# Mutations in a minibinder against an Alternaria SH3b domain-containing protein

The target is an SH3b domain-containing protein from the fungus Alternaria, and the sequence used here may be one domain of it.

Target sequence: MKVTALALAFLTSTAFALDPTVARRDPAAEMEKRAVVGATVLVDGLRYRTCPKTSCTAPGQYAKGTKIKLSCYTRTDTTTVNGDKGWAKVSGGVGNGRWVAMAKGTYVTWDAPLNAC

The starting binder, a 66-residue design with three helices: SNPDRDAEDAWRTMQAMRAGRATERQLLRTRRLLRRWIRVGPDDQRRNYERNLRKVERALRRVRAQ

Structure prediction before any mutation:
Amino acid sequence: MKVTALALAFLTSTAFALDPTVARRDPAAEMEKRAVVGATVLVDGLRYRTCPKTSCTAPGQYAKGTKIKLSCYTRTDTTTVNGDKGWAKVSGGVGNGRWVAMAKGTYVTWDAPLNAC
Amino acid sequence: SNPDRDAEDAWRTMQAMRAGRATERQLLRTRRLLRRWIRVGPDDQRRNYERNLRKVERALRRVRAQ
């Protein structure tokens, strides 16, 4: 004959439905996990360098239209090229582990967001 | 959405567009991605995506005029 007292007590536990994983919809978090990004070289003779400065040795260069992959970028302690401190690290293939100036996308254009190194 | 799939789709579309072979559907999807990356992406990469967005919009006008 006691029927009504029980159903109300357990509903309060659903108030903890607020899950920290709701922040996974944060657009910035969605961009954080890319492995590599496709890119295209836009100028003939784009040098890839041992460090992100124009003073660093350039072991070689790319021809215009070369397809490369980029893993990350840095703006720290870099040569500014075309008003851009950004240099991207090449991932795989010829120039693996070397650096190219991003130059506001005038030397190379990349097709998805790059993560900072 | 899957960020790695989106990145691959954009790259594939940009390559096809540069070769004159991108479809309207590919261009519309990549336009949406570029608009998002401009809005919520790193500020210092925005100029690259704005430039790519203008190229995609020109390609869309070309495809739609055929």

The site on the target includes a strand carrying T109 and W110 and the following loop, D111 to L114. Other strands contribute G38, T40, K67, K69 and Y73, while loops add A35, R75, M102, K104 and G105. All structures and effects on binding described here are computed, not measured.

1. What do R18Q in helix 1 and N52V in helix 3 do to the starting binder? Together they are predicted to weaken binding, so the start remains the running best. Binder R18 hydrogen-bonds to target T40 and forms a salt bridge with D111, while binder N52 hydrogen-bonds to target T109 and the backbone of W110. The mutant cannot be placed reliably on the target. Glutamine lacks the charge for a salt bridge and a valine side chain cannot hydrogen-bond, so either mutation could be responsible.

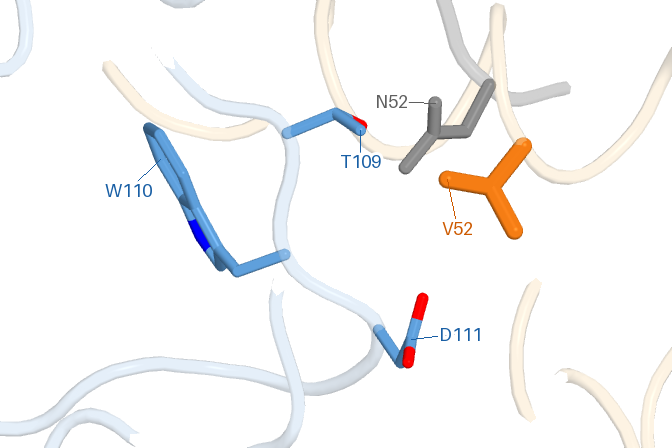
Binder N52V, with the old side chain in gray, the new one in orange, and target T109, W110 and D111 in blue. Dashes in these pictures mark polar contacts in a single prediction; a bond that most other predictions lack is treated as absent in the text.

2. How does the binder fare with A7M in helix 1 and R47W in helix 3? Binding is predicted to weaken, and neither mutation is kept. Binder A7 only grazes target R34 and A112, and binder R47 rests against the similarly charged target K104. Both replacements are bulky and hydrophobic and may fit poorly, but the mutant's modelled position is too uncertain to tell.

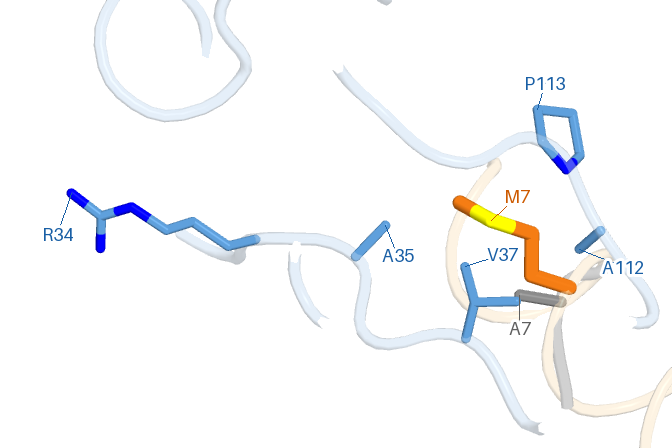
Binder A7M with target R34, A35, A112 and P113.

3. What happens with M14Y alone, in helix 1? This mutation is predicted to weaken binding and is dropped. Binder M14 lies against target D111, whereas the tyrosine mutant yields no dependable complex. A rigid aromatic ring may be harder to accommodate here than a flexible methionine.

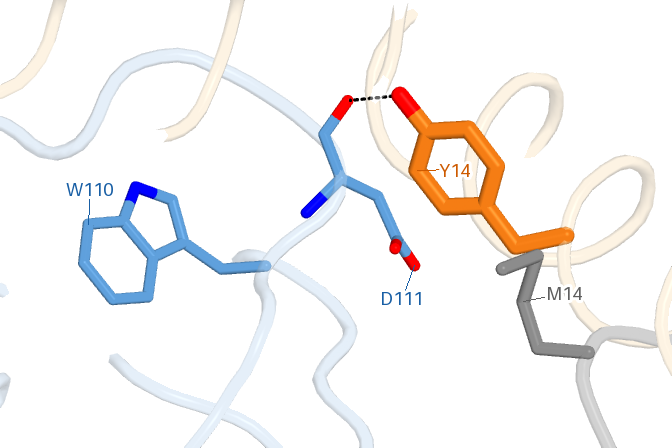
Binder M14Y with target W110 and D111.

4. What about M14S, paired with D44F in helix 3? The pair is predicted to strengthen binding, and this mutant becomes the running best. Binder S14 hydrogen-bonds to target D111, where methionine only packed. Binder F44 gives up the aspartate's salt bridge to target R75 but still lies against Y73 and R75. A hydroxyl suits a carboxylate, and a phenyl ring suits the flat faces of tyrosine and arginine, so either mutation may help. The binder also shifts, losing the packing of its Q45 on target L114 and the hydrogen bond from its Y49 to the target's A112 backbone.

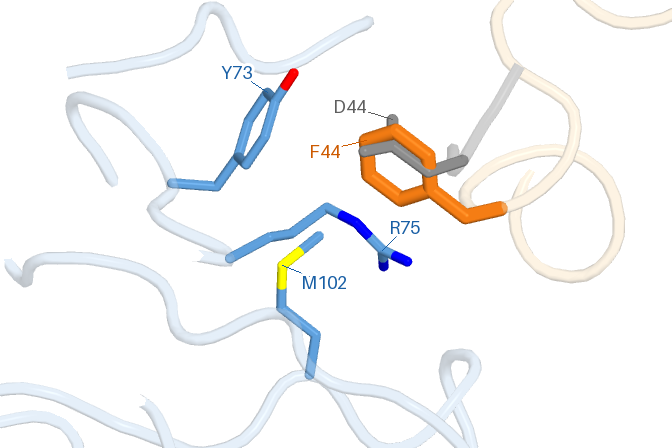
Binder D44F with target Y73, R75 and M102.

5. What is the effect of D4F, near the beginning of helix 1? It is predicted to weaken binding greatly, leaving the running best unchanged. Binder D4 sits against target R34 and A35, but with phenylalanine there is no trustworthy arrangement to inspect. One possibility is that this spot suits a small polar side chain better than a large oily one.

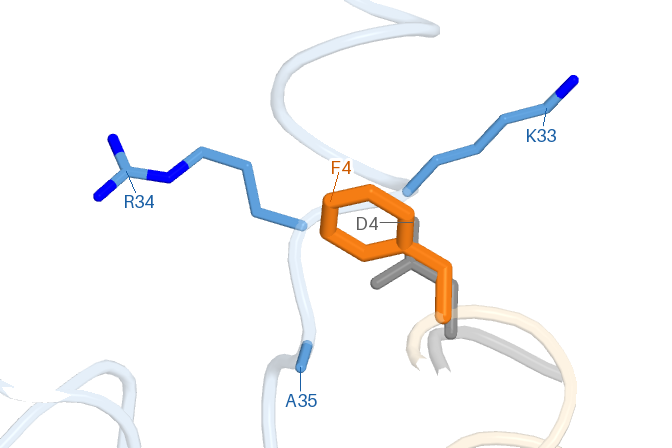
Binder D4F with target K33, R34 and A35.

6. How does R47A, in helix 3, compare? It is predicted to strengthen binding greatly and is carried forward. Binder R47 holds a positive charge close to target K104, whereas alanine is neutral and hardly reaches that lysine. Relief of repulsion is the likely reason. Tryptophan also removed the charge in mutant 2, but it added bulk and came with A7M.

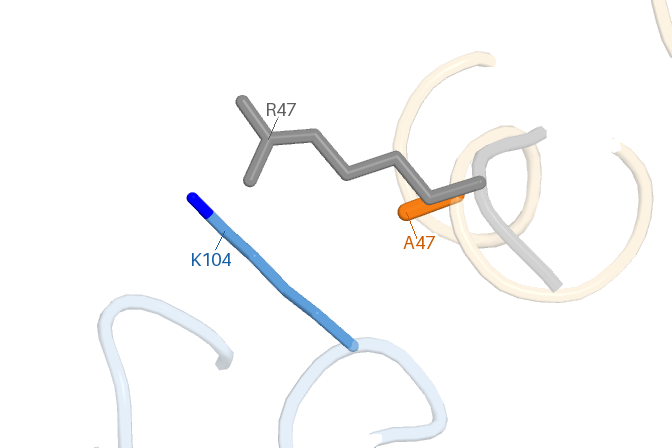
Binder R47A with target K104.

7. What follows from N48Q, which lengthens a helix 3 side chain by one carbon? Binding is predicted to weaken sharply, so N48 stays. Binder N48 hydrogen-bonds to target T109 and the W110 backbone and packs against W110. Glutamine keeps all of this and adds packing on T109, so the contacts do not explain the loss.

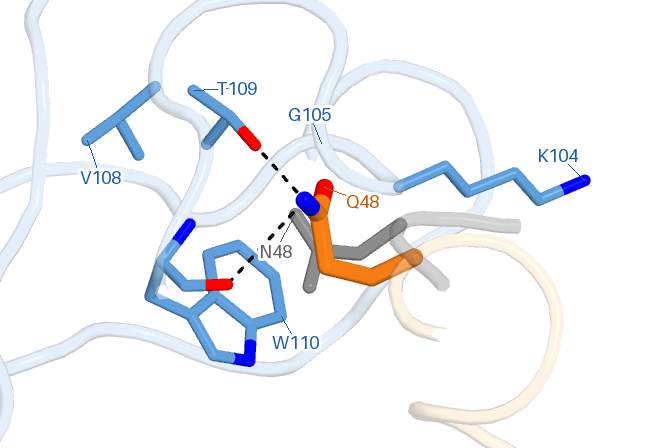
Binder N48Q with target G105, T109 and W110.

8. What do A7W and R18Q do together in helix 1? They are predicted to weaken binding by a wide margin and are discarded. Where alanine made little contact, binder W7 lies against target A35, P113 and N115 and hydrogen-bonds to the P113 backbone. Binder Q18 exchanges arginine's contacts with target T40 and K67 for a hydrogen bond to D111. The binder shifts and gains contacts through its W11 and N52, but its A10 and S14 lose their interactions with target D111, and its W11 leaves target G38. The new contacts may come at the expense of better ones, though neither mutation can be singled out.

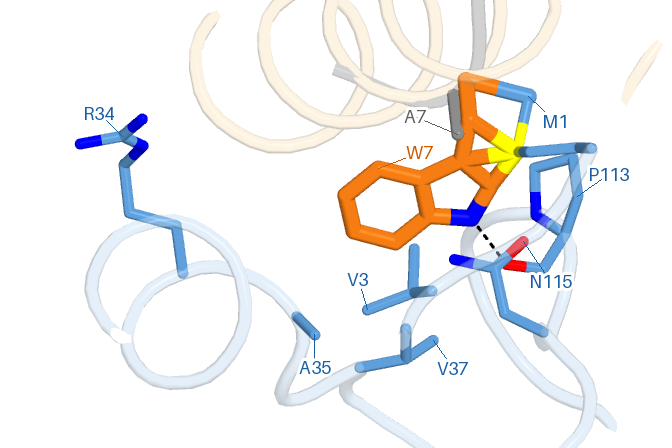
Binder A7W with target A35, P113 and N115, the old binder overlaid on the new pose.

9. How does D4N in helix 1 affect the design? It is predicted to strengthen binding and joins the running best. Binder D4 packs against target A35, which asparagine only brushes, so the contacts offer no clear explanation. Unlike phenylalanine, asparagine removes the charge while staying small and polar, which may matter here.

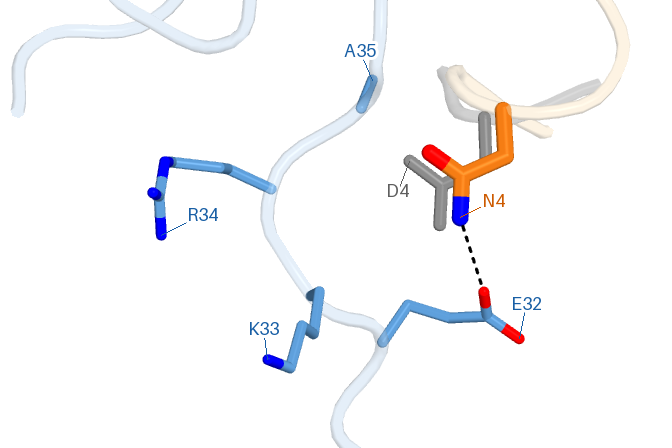
Binder D4N with target E32, K33, R34 and A35.

10. What happens when F44D accompanies N48Q in helix 3? The combination is predicted to weaken binding greatly and is not kept. Binder D44 regains the salt bridge to target R75 but lacks the ring's packing on Y73 and M102. Binder Q48 still hydrogen-bonds to target T109 but no longer to the W110 backbone, and binder Y49 loses its hold on W110. Since N48Q alone is already very costly, the share due to F44D is unknown.

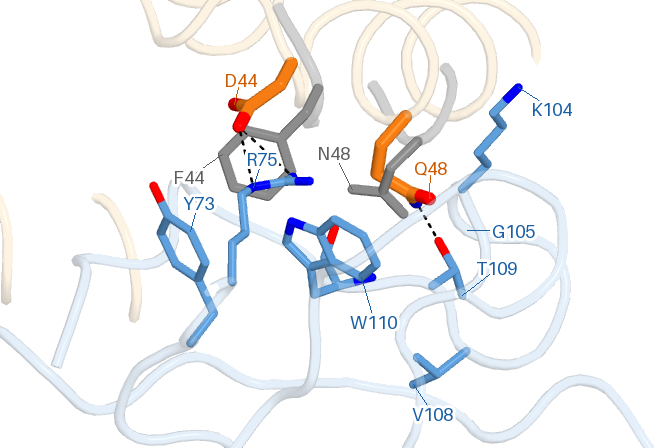
Binder N48Q and F44D with target Y73, R75, T109 and W110.

11. What comes of Y49L and K55R, both in helix 3? Binding is predicted to strengthen, and both enter the running best. Binder L49 keeps tyrosine's packing on target A112 and P113 while giving up its hydrogen bond and packing with W110. Binder R55 hydrogen-bonds to target T109, which lysine scarcely reached. Binder R18, Q45 and N48 also gain packing on target T40, P113 and G105, respectively. Leucine plausibly suits the nonpolar loop residues and arginine offers more reach, but their contributions cannot be separated.

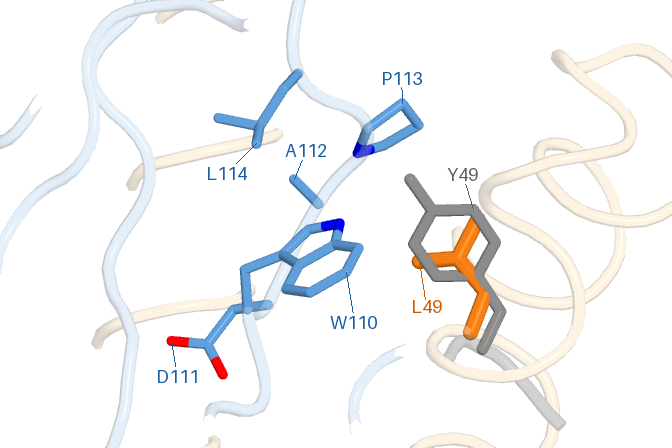
Binder Y49L with target W110, A112 and P113.

12. What does Q45S do in helix 3? It is predicted to weaken binding severely, so Q45 is retained. Binder Q45 packs among target M102, W110, P113 and L114, with hydrogen bonds to W110 and the L114 backbone. Serine merely skims W110 and L114, and binder N48 loses its packing on target G105. Although polar, serine appears too short to fill this space or reach those partners.

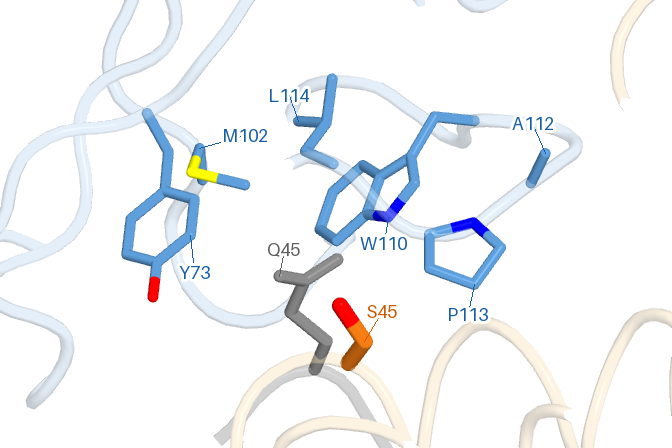
Binder Q45S with target M102, W110, P113 and L114.

13. How does a mutant with W11R in helix 1 and N52Q in helix 3 fare? Its mutations are predicted to weaken binding greatly, and the running best stands. Binder W11 rests on target G38 and K69, and binder N52 hydrogen-bonds to target T109 and the W110 backbone. The mutant docks differently, with its R11 just touching target L11 and its Q52 against target F10. Losing either the broad ring or the short amide's fit could unseat the original arrangement.

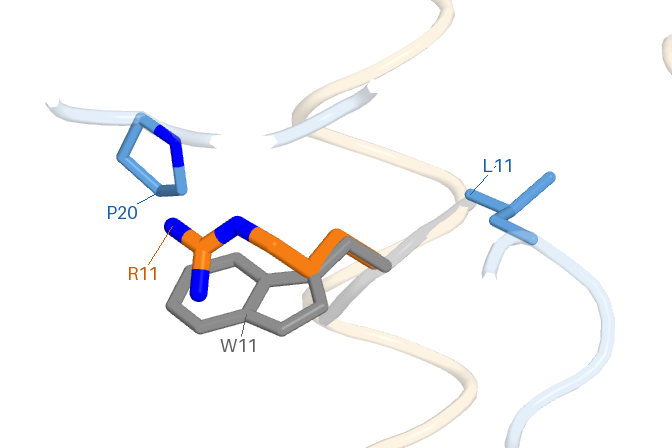
Binder W11R with target L11 and P20, the old binder overlaid on the new pose.

14. What about N48H, in helix 3? Predicted binding is about the same, and the running best keeps N48. Binder H48 retains the hydrogen bond to the target's W110 backbone and packs against T109 and W110, but loses the hydrogen bond to T109 and the packing on G105. Binder Q45, L49 and R51 also lose some contact. Evidently the T109 hydrogen bond is dispensable here, and size alone is unlikely to explain glutamine's result.

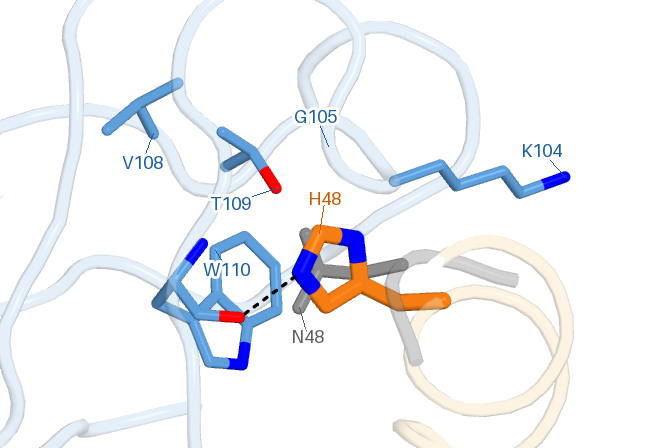
Binder N48H with target G105, T109 and W110.

15. What is the effect of R18W in helix 1 with L49I in helix 3? They leave predicted binding essentially unchanged and are not adopted. Binder W18 keeps arginine's packing on target T40 and lies against K67 without the charge repulsion. Binder I49 loses leucine's packing on target A112 and only grazes P113, while binder P42 gains contact with P113. A gain may offset a loss, or both mutations may be neutral.

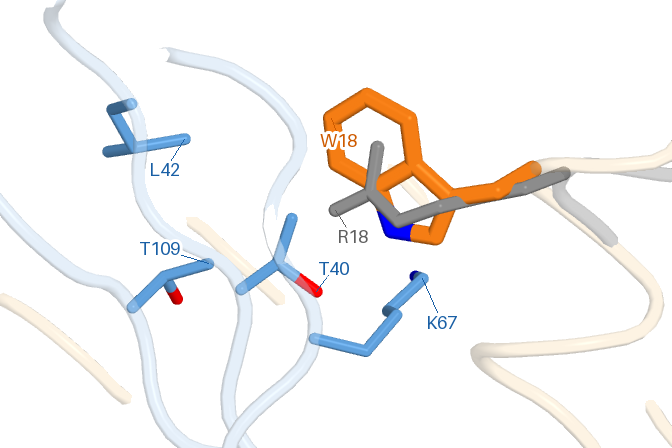
Binder R18W with target T40, L42 and K67.

16. What do N48Q and R55K do together in helix 3? They are predicted to weaken binding, and neither is kept. Binder Q48 preserves asparagine's contacts and adds packing on target T109. Binder K55 loses arginine's hydrogen bond to T109 and finds no lasting partner. That loss may contribute, but N48Q is unfavorable on its own in mutant 7, so the effect of R55K remains uncertain.

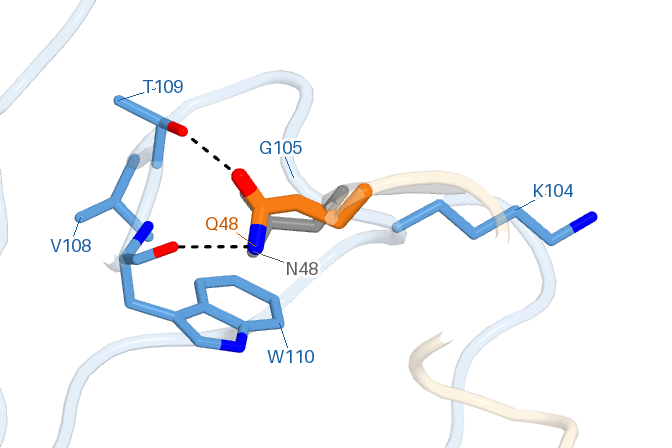
Binder N48Q with target K104, G105, V108, T109 and W110.

The best design overall is mutant 11, which carries D4N, M14S, D44F, R47A, Y49L and K55R. Together these mutations are predicted to strengthen binding greatly relative to the start, and the interface is modelled with confidence.

Its sequence: SNPNRDAEDAWRTSQAMRAGRATERQLLRTRRLLRRWIRVGPDFQRANLERNLRRVERALRRVRAQ

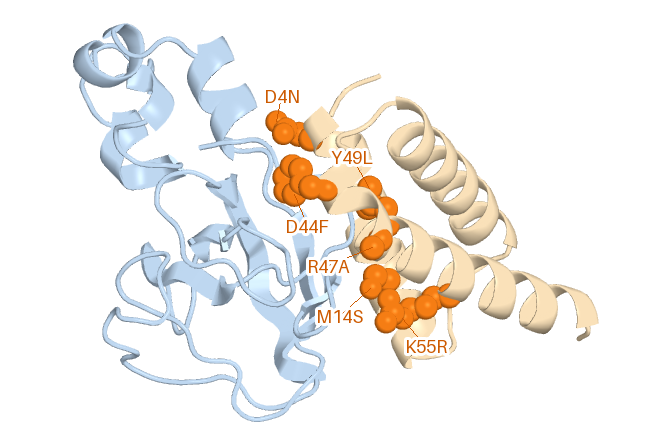
The whole final complex, with the target in pale blue, the binder in pale orange, and side chains that differ from the start as orange spheres.

The predictions favor a binder whose helix 3 follows the target from T109 to L114. Binder position 45 calls for glutamine's length and hydrogen bonding, and asparagines at 48 and 52 suit target T109 and the W110 backbone, with histidine tolerated at 48. Around these, the best binder places F44 against target Y73, R75 and M102, and W37 and L49 against target A112 and P113. Its R51 and R55 hydrogen-bond to the target's G105 backbone and T109, respectively. On helix 1, binder W11 covers target G38 and K69, the small hydroxyl of binder S14 meets target D111, and the neutral binder N4 hydrogen-bonds to the target's A35 backbone in the final model. Support for binder W11, S14, F44, L49, N52 and R55 comes from paired mutations, so their individual value is less certain.

The predictions also favor a small, neutral side chain at binder position 47, rather than a positive charge beside target K104. They argue against phenylalanine at 4, tyrosine at 14, serine at 45 and glutamine at 48, and against assuming that added contacts alone make a better binder.